User: What surface does this minibinder cover on its target, a tetratricopeptide repeat protein from Pontibacillus?

Target: MKQEMDQLHSSEDFHKKMAVDLFNYVWTFLDLEDRTSVQEQTMIHAAHASRYHWEQVGSPINKVRGDWQLARVYSVSGRSEPAIYHARVCLDLCLDEEIGDFDLAFAYEAMARAYKLAGQTEKKEEYKELALKACEEIKNEPDRRIVMEDLASL

Starting binder: RRREIVRRVLDQFIAKLREDRGDDDDDDDDDIVITESGITPYYFQFLEFLDEKEDLSEEVRDEAREEILEFLEERAAVYRQ

Predicted structure:
């Protein structure tokens, strides 16, 4: 009895596991050069499911990264309106929670990427400049280098 | 010591990556293939992995970040060759 009850996971443990596993699962689709329609649907579903699970138990940083991933997912799917939406949610959460330079820099990067997809060059350049400025404030050099690499394609 | 903890964390993560990409090809050319475009996603996965380990000091976390990025960059350079 006690051993079986100790093996029951709390709702928190379940949500954490699902959020992490689904987040990582999405990356296997993001790595594909070409996605079928079914793979694209699966990727979108998984990203939203991951973000849903973070809503139940995640820290603000977990939620920021979940919305960042959704912005990336919609960007690679060629859907600028939802890409902008989730990038905005990501950025607003960073600003509201005073979340750090690495995640803030990526939030600006997500905005720039989404506006590039939408063909709004002036806004893309504006957010790219903000991302570059945020990168200058990143203390951890590996963190800064990762964001700079992402920005190079914009 | 700090280096020992960092090494253990990296080894655990790398083992997890090998497990997730498939099975247990122990010693062939079946090491993890990491392209330059893959560095960012794997770095994010490492950050989530570190967040699951709530007992690590900031110094360990900072050193682990540097070590994993070097690993990813080295693997990406090998793939390009």
């Amino acid at each position: 009895m006690k051993q079986e009850m100790d093996q029951l996971h709390s709702s928190e443990d379940f949500h954490k596991k699902m959020a992490v596993d689904l987040f990582n699962y999405v990356w296997t689709f993001l790595d594909l050069e070409d996605r079928t329609s079914v793979q694209e649907q699966t990727m979108i579903h998984a990203a939203h499911a991951s973000r849903y699970h973070w809503e139940q138990v995640g820290s603000p940083i977990n939620k920021v990264r979940g919305d960042w991933q959704l912005a990336r997912v919609y960007s690679v799917s060629g859907r600028s309106e939802p890409a902008i939406y989730h990038a905005r949610v990501c950025l607003d959460l960073c600003l509201d929670e005073e979340i750090g330079d690495f995640d803030l820099a990526f939030a600006y990067e997500a905005m720039a990427r989404a506006y590039k997809l939408a063909g709004q060059t002036e806004k893309k350049e504006e957010y790219k400049e903000l991302a570059l400025k945020a990168c200058e404030e990143i203390k951890n050099e590996p963190d800064r280098r990762i964001v700079m690499e992402d920005l190079a394609s914009l | 010591r700090r280096r020992e903890i960092v090494r253990r964390v990296l080894d655990q993560f790398i083992a997890k990556l090998r497990e997730d990409r498939g099975d247990d090809d122990d010693d062939d050319d079946d090491d993890i293939v990491i392209t330059e475009s893959g560095i960012t996603p794997y770095y994010f996965q490492f950050l989530e992995f570190l967040d699951e380990k709530e007992d690590l000091s900031e110094e360990v976390r900072d050193e682990a970040r540097e070590e994993i990025l070097e690993f990813l960059e080295e693997r990406a350079a090998v793939y390009r060759q």

Advisor: It covers a largely helical surface where the target's aromatic W27, W68, F102 and F106 and nonpolar P142 and I146 lie among polar residues such as N24, D143 and R145. Every structure and binding effect described here comes from computation rather than experiment.

User: Binder P41, in helix 2, rests against target W27. Does P41→L improve predicted complementarity at the interface?

Advisor: No, predicted binding is essentially unchanged, so proline stays. Leucine also rests on W27, suggesting that either nonpolar side chain can cover this ring.

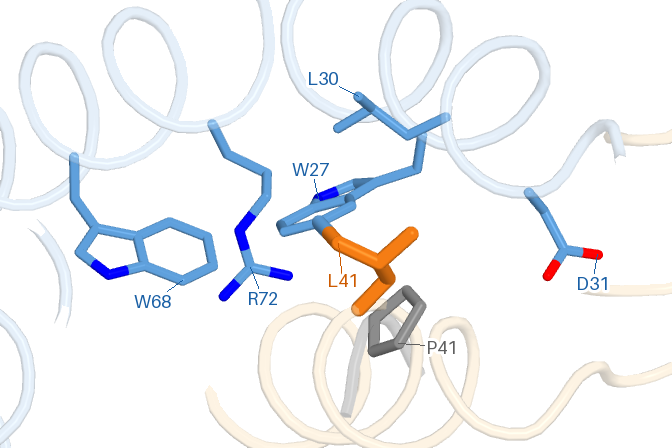
P41→L, with the old side chain gray, the new one orange, and target residues including W27, L30 and D31 blue. Each close-up shows one of several predicted models, with close polar atoms joined by dashes; the text follows the consensus of the predictions, so the two can differ.

User: Binder Q12, in helix 1, has no stable target contact. Is Q12→E predicted to improve on the working design?

Advisor: No, they are roughly equal, and glutamine stays. Glutamate finds no partner either, probably lying too far away for its charge to matter.

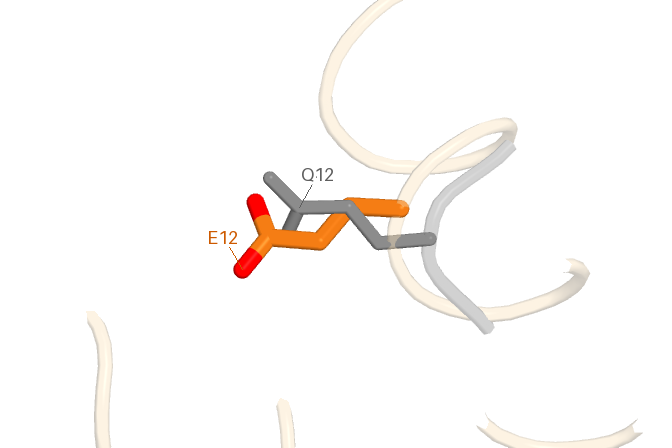
Q12→E, with no target residue near enough to show.

User: Binder D20, also in helix 1, lacks a lasting contact too. Is D20→Q an upgrade for binding?

Advisor: Yes, a large predicted upgrade, and this candidate becomes the working design. Q20 lies against target T28, while binder T35 and Y42 gain hydrogen bonds to target D31. Removing a negative charge may ease the approach to that aspartate.

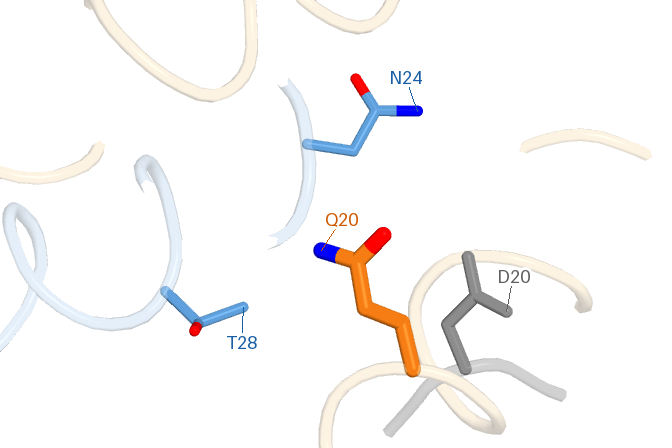
D20→Q beside target N24 and T28.

User: Binder Q45, in helix 2, touches target N24 and W27. In which direction does Q45→R push binding?

Advisor: Sharply downward, in the prediction. Arginine keeps W27, leaves N24 and forms a salt bridge with target D31, while binder R21 and T35 lose bonds to D31. It may be displacing better partners.

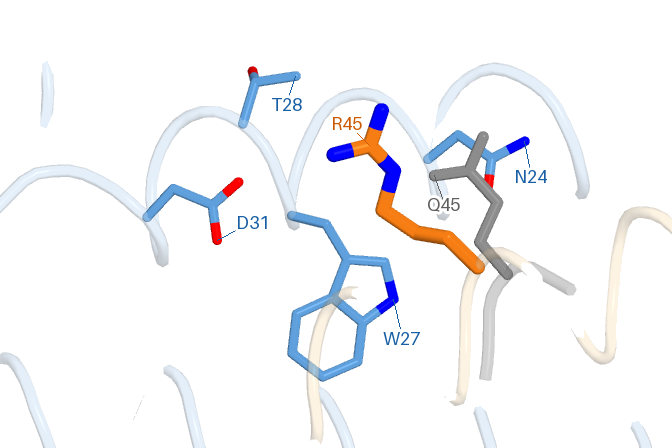
Q45→R among target N24, W27, T28 and D31.

User: Binder F44, in helix 2, nestles among target W27, R65, W68, F102 and F106. Quick question: does F44→Y make it bind better?

Advisor: No, it is predicted to bind worse. Tyrosine trades target W27 for F23, and binder Y42 stops leaning on target D31. The added hydroxyl probably suits this mostly aromatic pocket poorly.

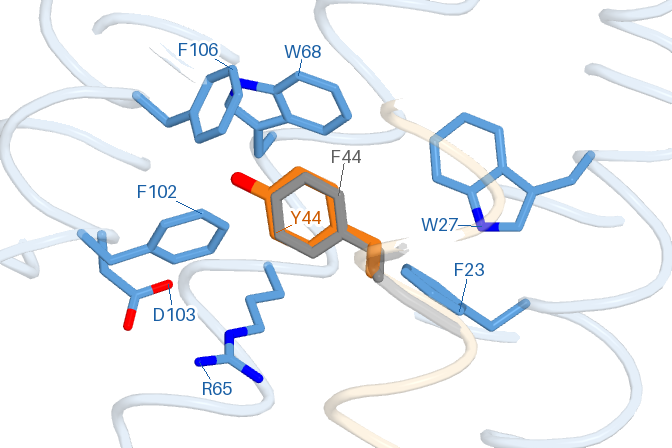
F44→Y with target residues including F23, W27, W68, F102 and F106.

User: Binder L69, in helix 3, covers target P142, R145 and I146. Does L69→N improve the fit?

Advisor: No, modelled binding worsens greatly. Asparagine keeps P142 and hydrogen-bonds to R145 but loses I146. A polar bond apparently cannot replace leucine's nonpolar coverage.

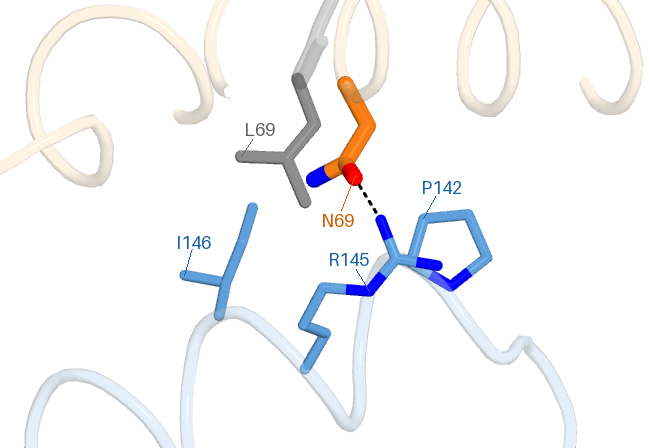
L69→N against target P142, R145 and I146.

User: Binder E48, in helix 2, touches target V20. Is the E48→Q candidate expected to be an improvement?

Advisor: No, a predicted step backward. Glutamine touches target W54 as well as V20, but binder R21 and T35 lose bonds to target D31. The local contacts don't explain why removing the charge costs anything.

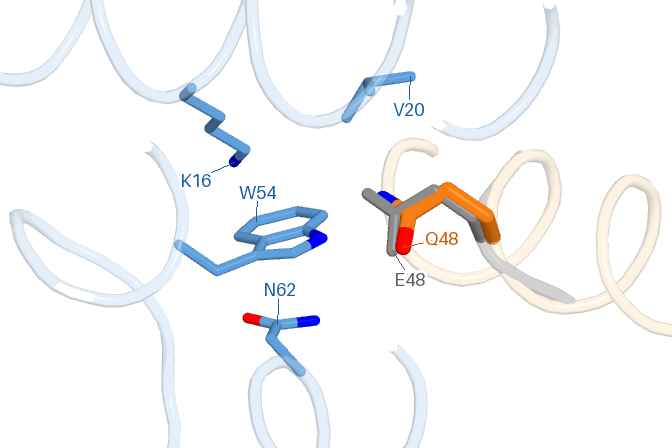
E48→Q near target K16, V20, W54 and N62.

User: Binder R18, in helix 1, makes no persistent target contact. Is R18→K an upgrade over the working design?

Advisor: No, it's a large computed downgrade. Lysine keeps the charge and likewise has no regular partner, so the contacts leave this drop unexplained.

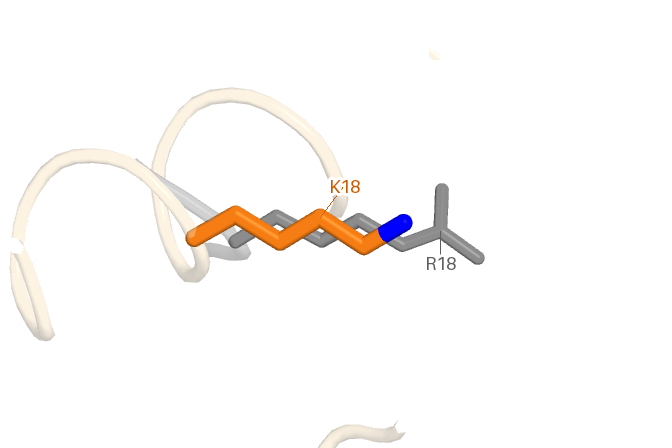
R18→K, with no target residue within drawing range.

User: Back at binder Q45, which lies on target N24 and W27, which way does Q45→N move binding?

Advisor: Far downward, as modelled. Asparagine hydrogen-bonds to N24 and touches target F23, but gives up W27. With one carbon fewer, the amide seems too short to cover the tryptophan.

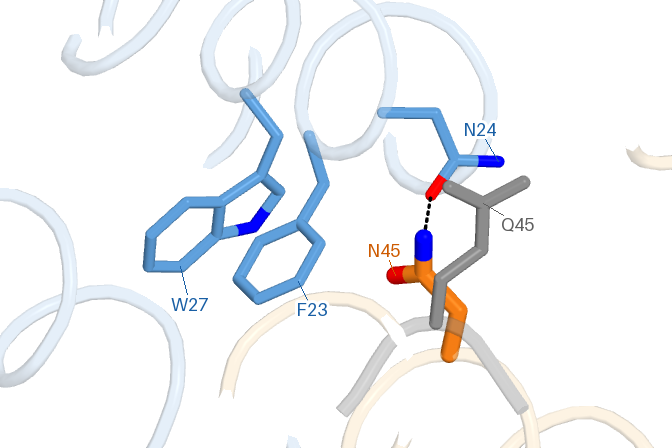
Q45→N beside target F23, N24 and W27.

User: Binder R65, in helix 3, forms a salt bridge with target D143. Does R65→K make the binder hold on better?

Advisor: Yes, predicted binding goes up, and the mutation joins D20→Q in the working design. Lysine keeps the bridge and also meets target P142, while binder Y42 settles onto target W27 and T28. The slimmer cation may let the binder seat more snugly.

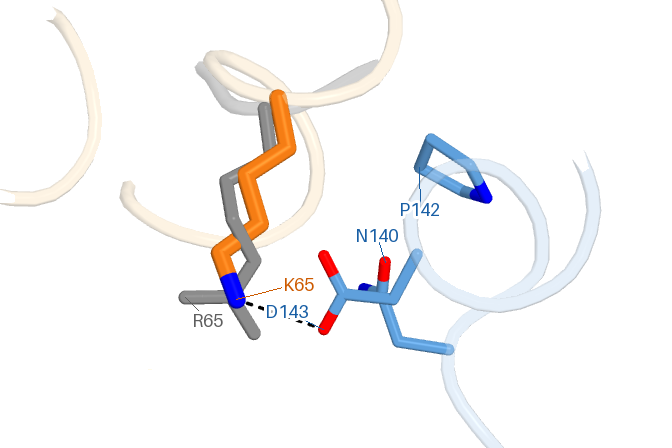
R65→K near target N140, P142 and D143.

User: Binder Y42, in helix 2, now touches target W27, T28 and D31, with a hydrogen bond to D31. Does Y42→R improve complementarity?

Advisor: No, computed binding worsens. Arginine forms a salt bridge with D31 but abandons W27 and T28. The charge pair probably repays only part of what the ring provides.

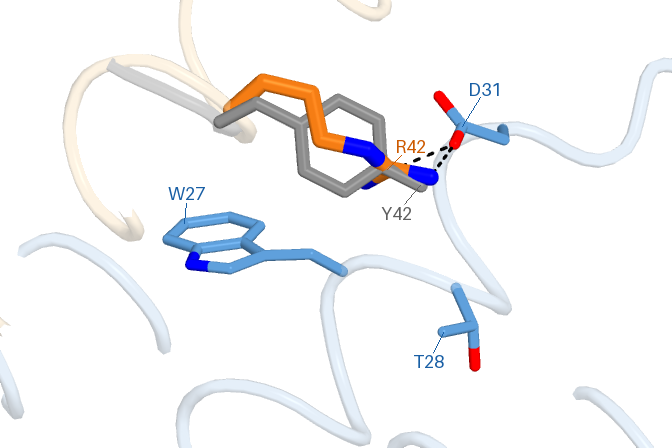
Y42→R with target W27, T28 and D31.

User: Given that tyrosine's contacts with target W27, T28 and D31, is Y42→F predicted to be an improvement?

Advisor: No, the prediction is a big step backward. Phenylalanine touches only D31 and lacks the hydroxyl to bond with it. Since arginine costs less, a polar link to D31 seems especially valuable, and it may also hold tyrosine's ring in place.

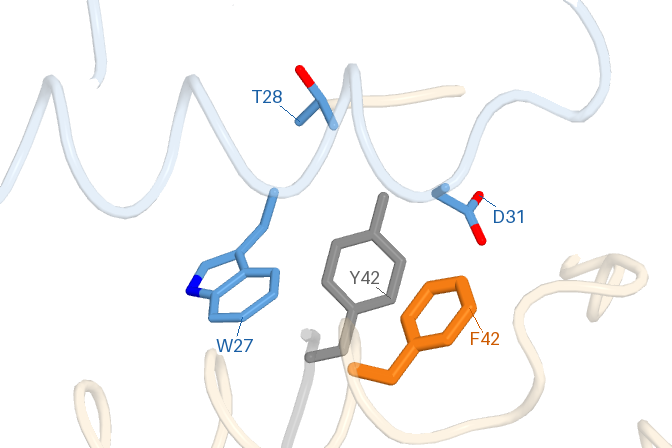
Y42→F with target W27, T28 and D31.

User: Binder P41 now sits against target L30 as well as W27. Is P41→N an upgrade?

Advisor: No, it's a steep predicted downgrade. Asparagine keeps W27 and hydrogen-bonds to target D31, but leaves L30, and binder T35 loses bonds to D31. As leucine is tolerated in the starting design, polarity is a likelier problem than losing the proline ring.

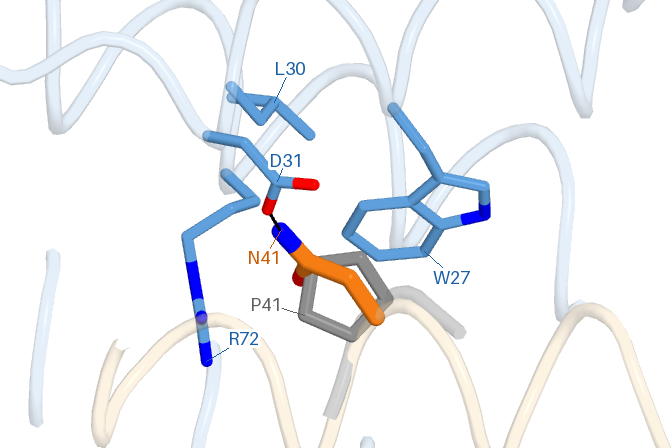
P41→N among target W27, L30, D31 and R72.

User: Binder Q45 still touches target N24 and W27. With K65 in the binder, in which direction does Q45→R push binding?

Advisor: Again far downward, by prediction. This time arginine keeps both neighbors and makes no bridge to target D31, yet binder Q20, T35 and T40 lose contacts. Competition for D31 therefore can't be the whole explanation; a long, charged side chain may simply sit badly here.

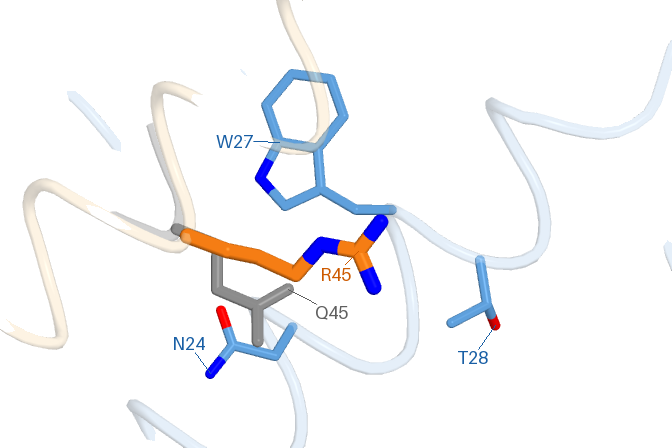
Q45→R beside target N24, W27 and T28.

User: Starting from that same glutamine on target N24 and W27, does Q45→D give better binding?

Advisor: No, it is expected to bind far worse. Aspartate hydrogen-bonds to N24 but loses W27, and the binder shifts on the target. Like asparagine it is probably too short, and its charge may add to the cost.

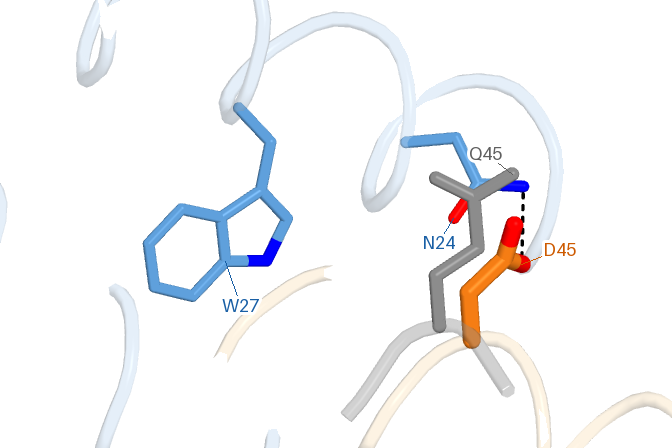
Q45→D beside target N24 and W27.

User: Does Q45→F improve on the glutamine's fit against target N24 and W27?

Advisor: No, modelled binding is about the same, so glutamine stays. Phenylalanine touches both residues. Taken together, the candidates suggest that this position needs an uncharged side chain able to span the two, with the amide optional.

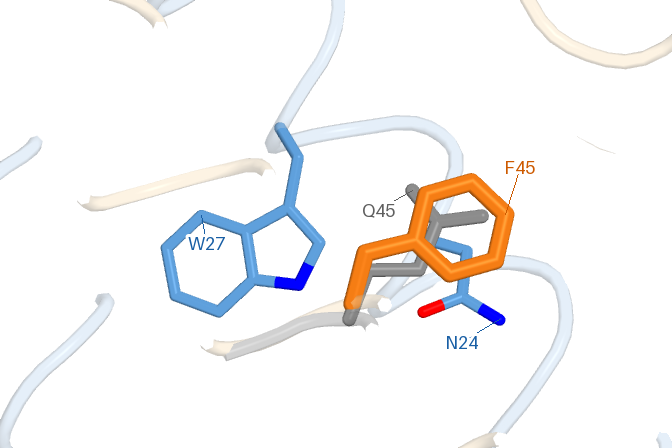
Q45→F beside target N24 and W27.

User: Binder F44 still contacts target W27, R65, W68, F102 and F106. Would F44→L be an improvement on the working design?

Advisor: No, a major predicted step backward. Leucine reaches only W68 and F102. Although hydrophobic, it appears too small to fill the space that the flat ring occupies.

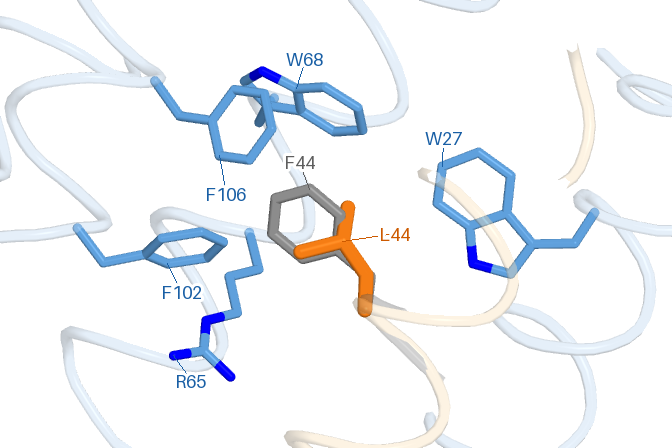
F44→L among target W27, R65, W68, F102 and F106.

User: With the phenylalanine in that same pocket, is F44→Y an upgrade now that the binder carries K65?

Advisor: No, it's again a computed downgrade. Tyrosine keeps all the pocket contacts this time and adds target F23, but binder P41 loses target L30 and binder Y42 loses target W27. Accommodating the hydroxyl may unsettle neighboring residues in both backgrounds. Both times, binder E36 also comes near target E33, a possible repulsion.

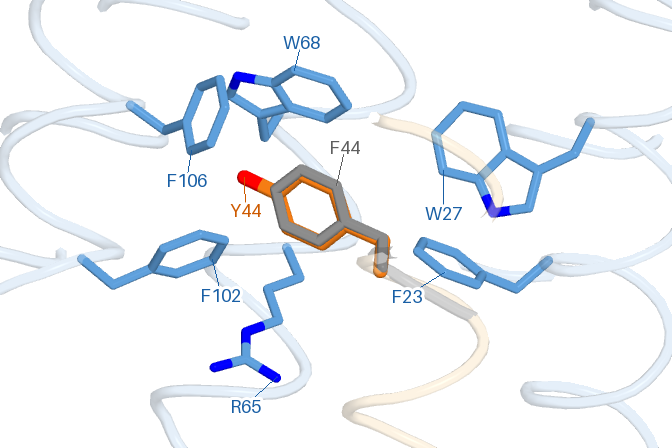
F44→Y among target F23, W27, R65, W68, F102 and F106.

User: Binder R21, in helix 1, forms a salt bridge with target D31. Which way does R21→Q push binding?

Advisor: Strongly downward, in the model. Glutamine has no lasting target contact, and T35, in a binder loop, loses hydrogen bonds to D31 and its contact with target E33. The bridge plausibly steadies this whole polar cluster.

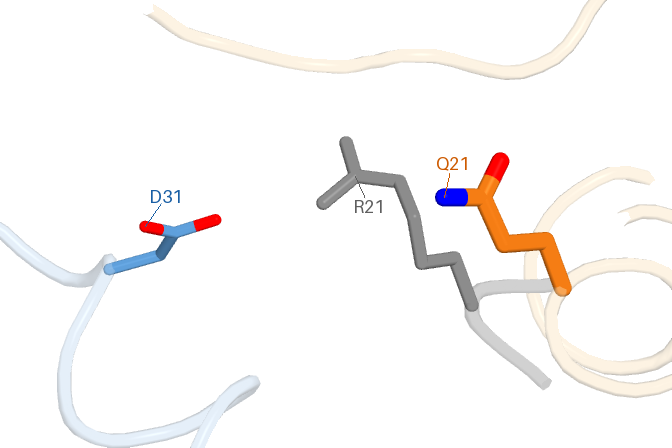
R21→Q near target D31.

User: Which design comes out best overall?

Advisor: The one carrying D20→Q + R65→K, which is predicted to bind far better than the start and has a confidently modelled interface.

Its sequence: RRREIVRRVLDQFIAKLREQRGDDDDDDDDDIVITESGITPYYFQFLEFLDEKEDLSEEVRDEAKEEILEFLEERAAVYRQ

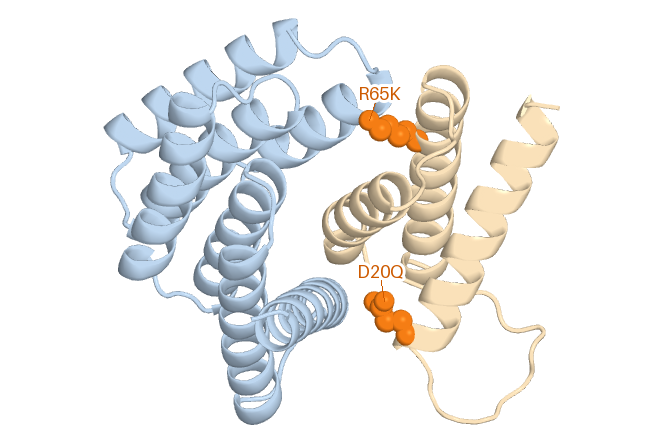
The final complex, with the target pale blue, the binder pale orange and the side chains from D20→Q + R65→K as orange spheres.

User: What does this target want from a binder?

Advisor: The predictions favor a closely fitted nonpolar core on binder helix 2. Position 44 does best with phenylalanine among the target's aromatic rings, 41 with nonpolar proline or leucine on target W27, and 45 with glutamine or phenylalanine spanning target N24 and W27. Binder T40, Y43 and L47 extend the coverage over target F102, F106 and I146, though no candidate tests them.

Around target D31, they favor a polar network of binder R21, T35 and the Y42 hydroxyl, with neutral glutamine rather than aspartate at binder position 20. On helix 3, they favor leucine at 69 over target P142 and I146, and lysine at 65 paired with target D143.

They argue against a hydroxyl or a smaller side chain at binder position 44, short or charged residues at 45, asparagine at 41 or 69, and removing partners of target D31. They also favor keeping binder R18 and E48, for unclear reasons. A new hydrogen bond or salt bridge is repeatedly a poor trade in these predictions when it costs nonpolar coverage or disturbs the existing network.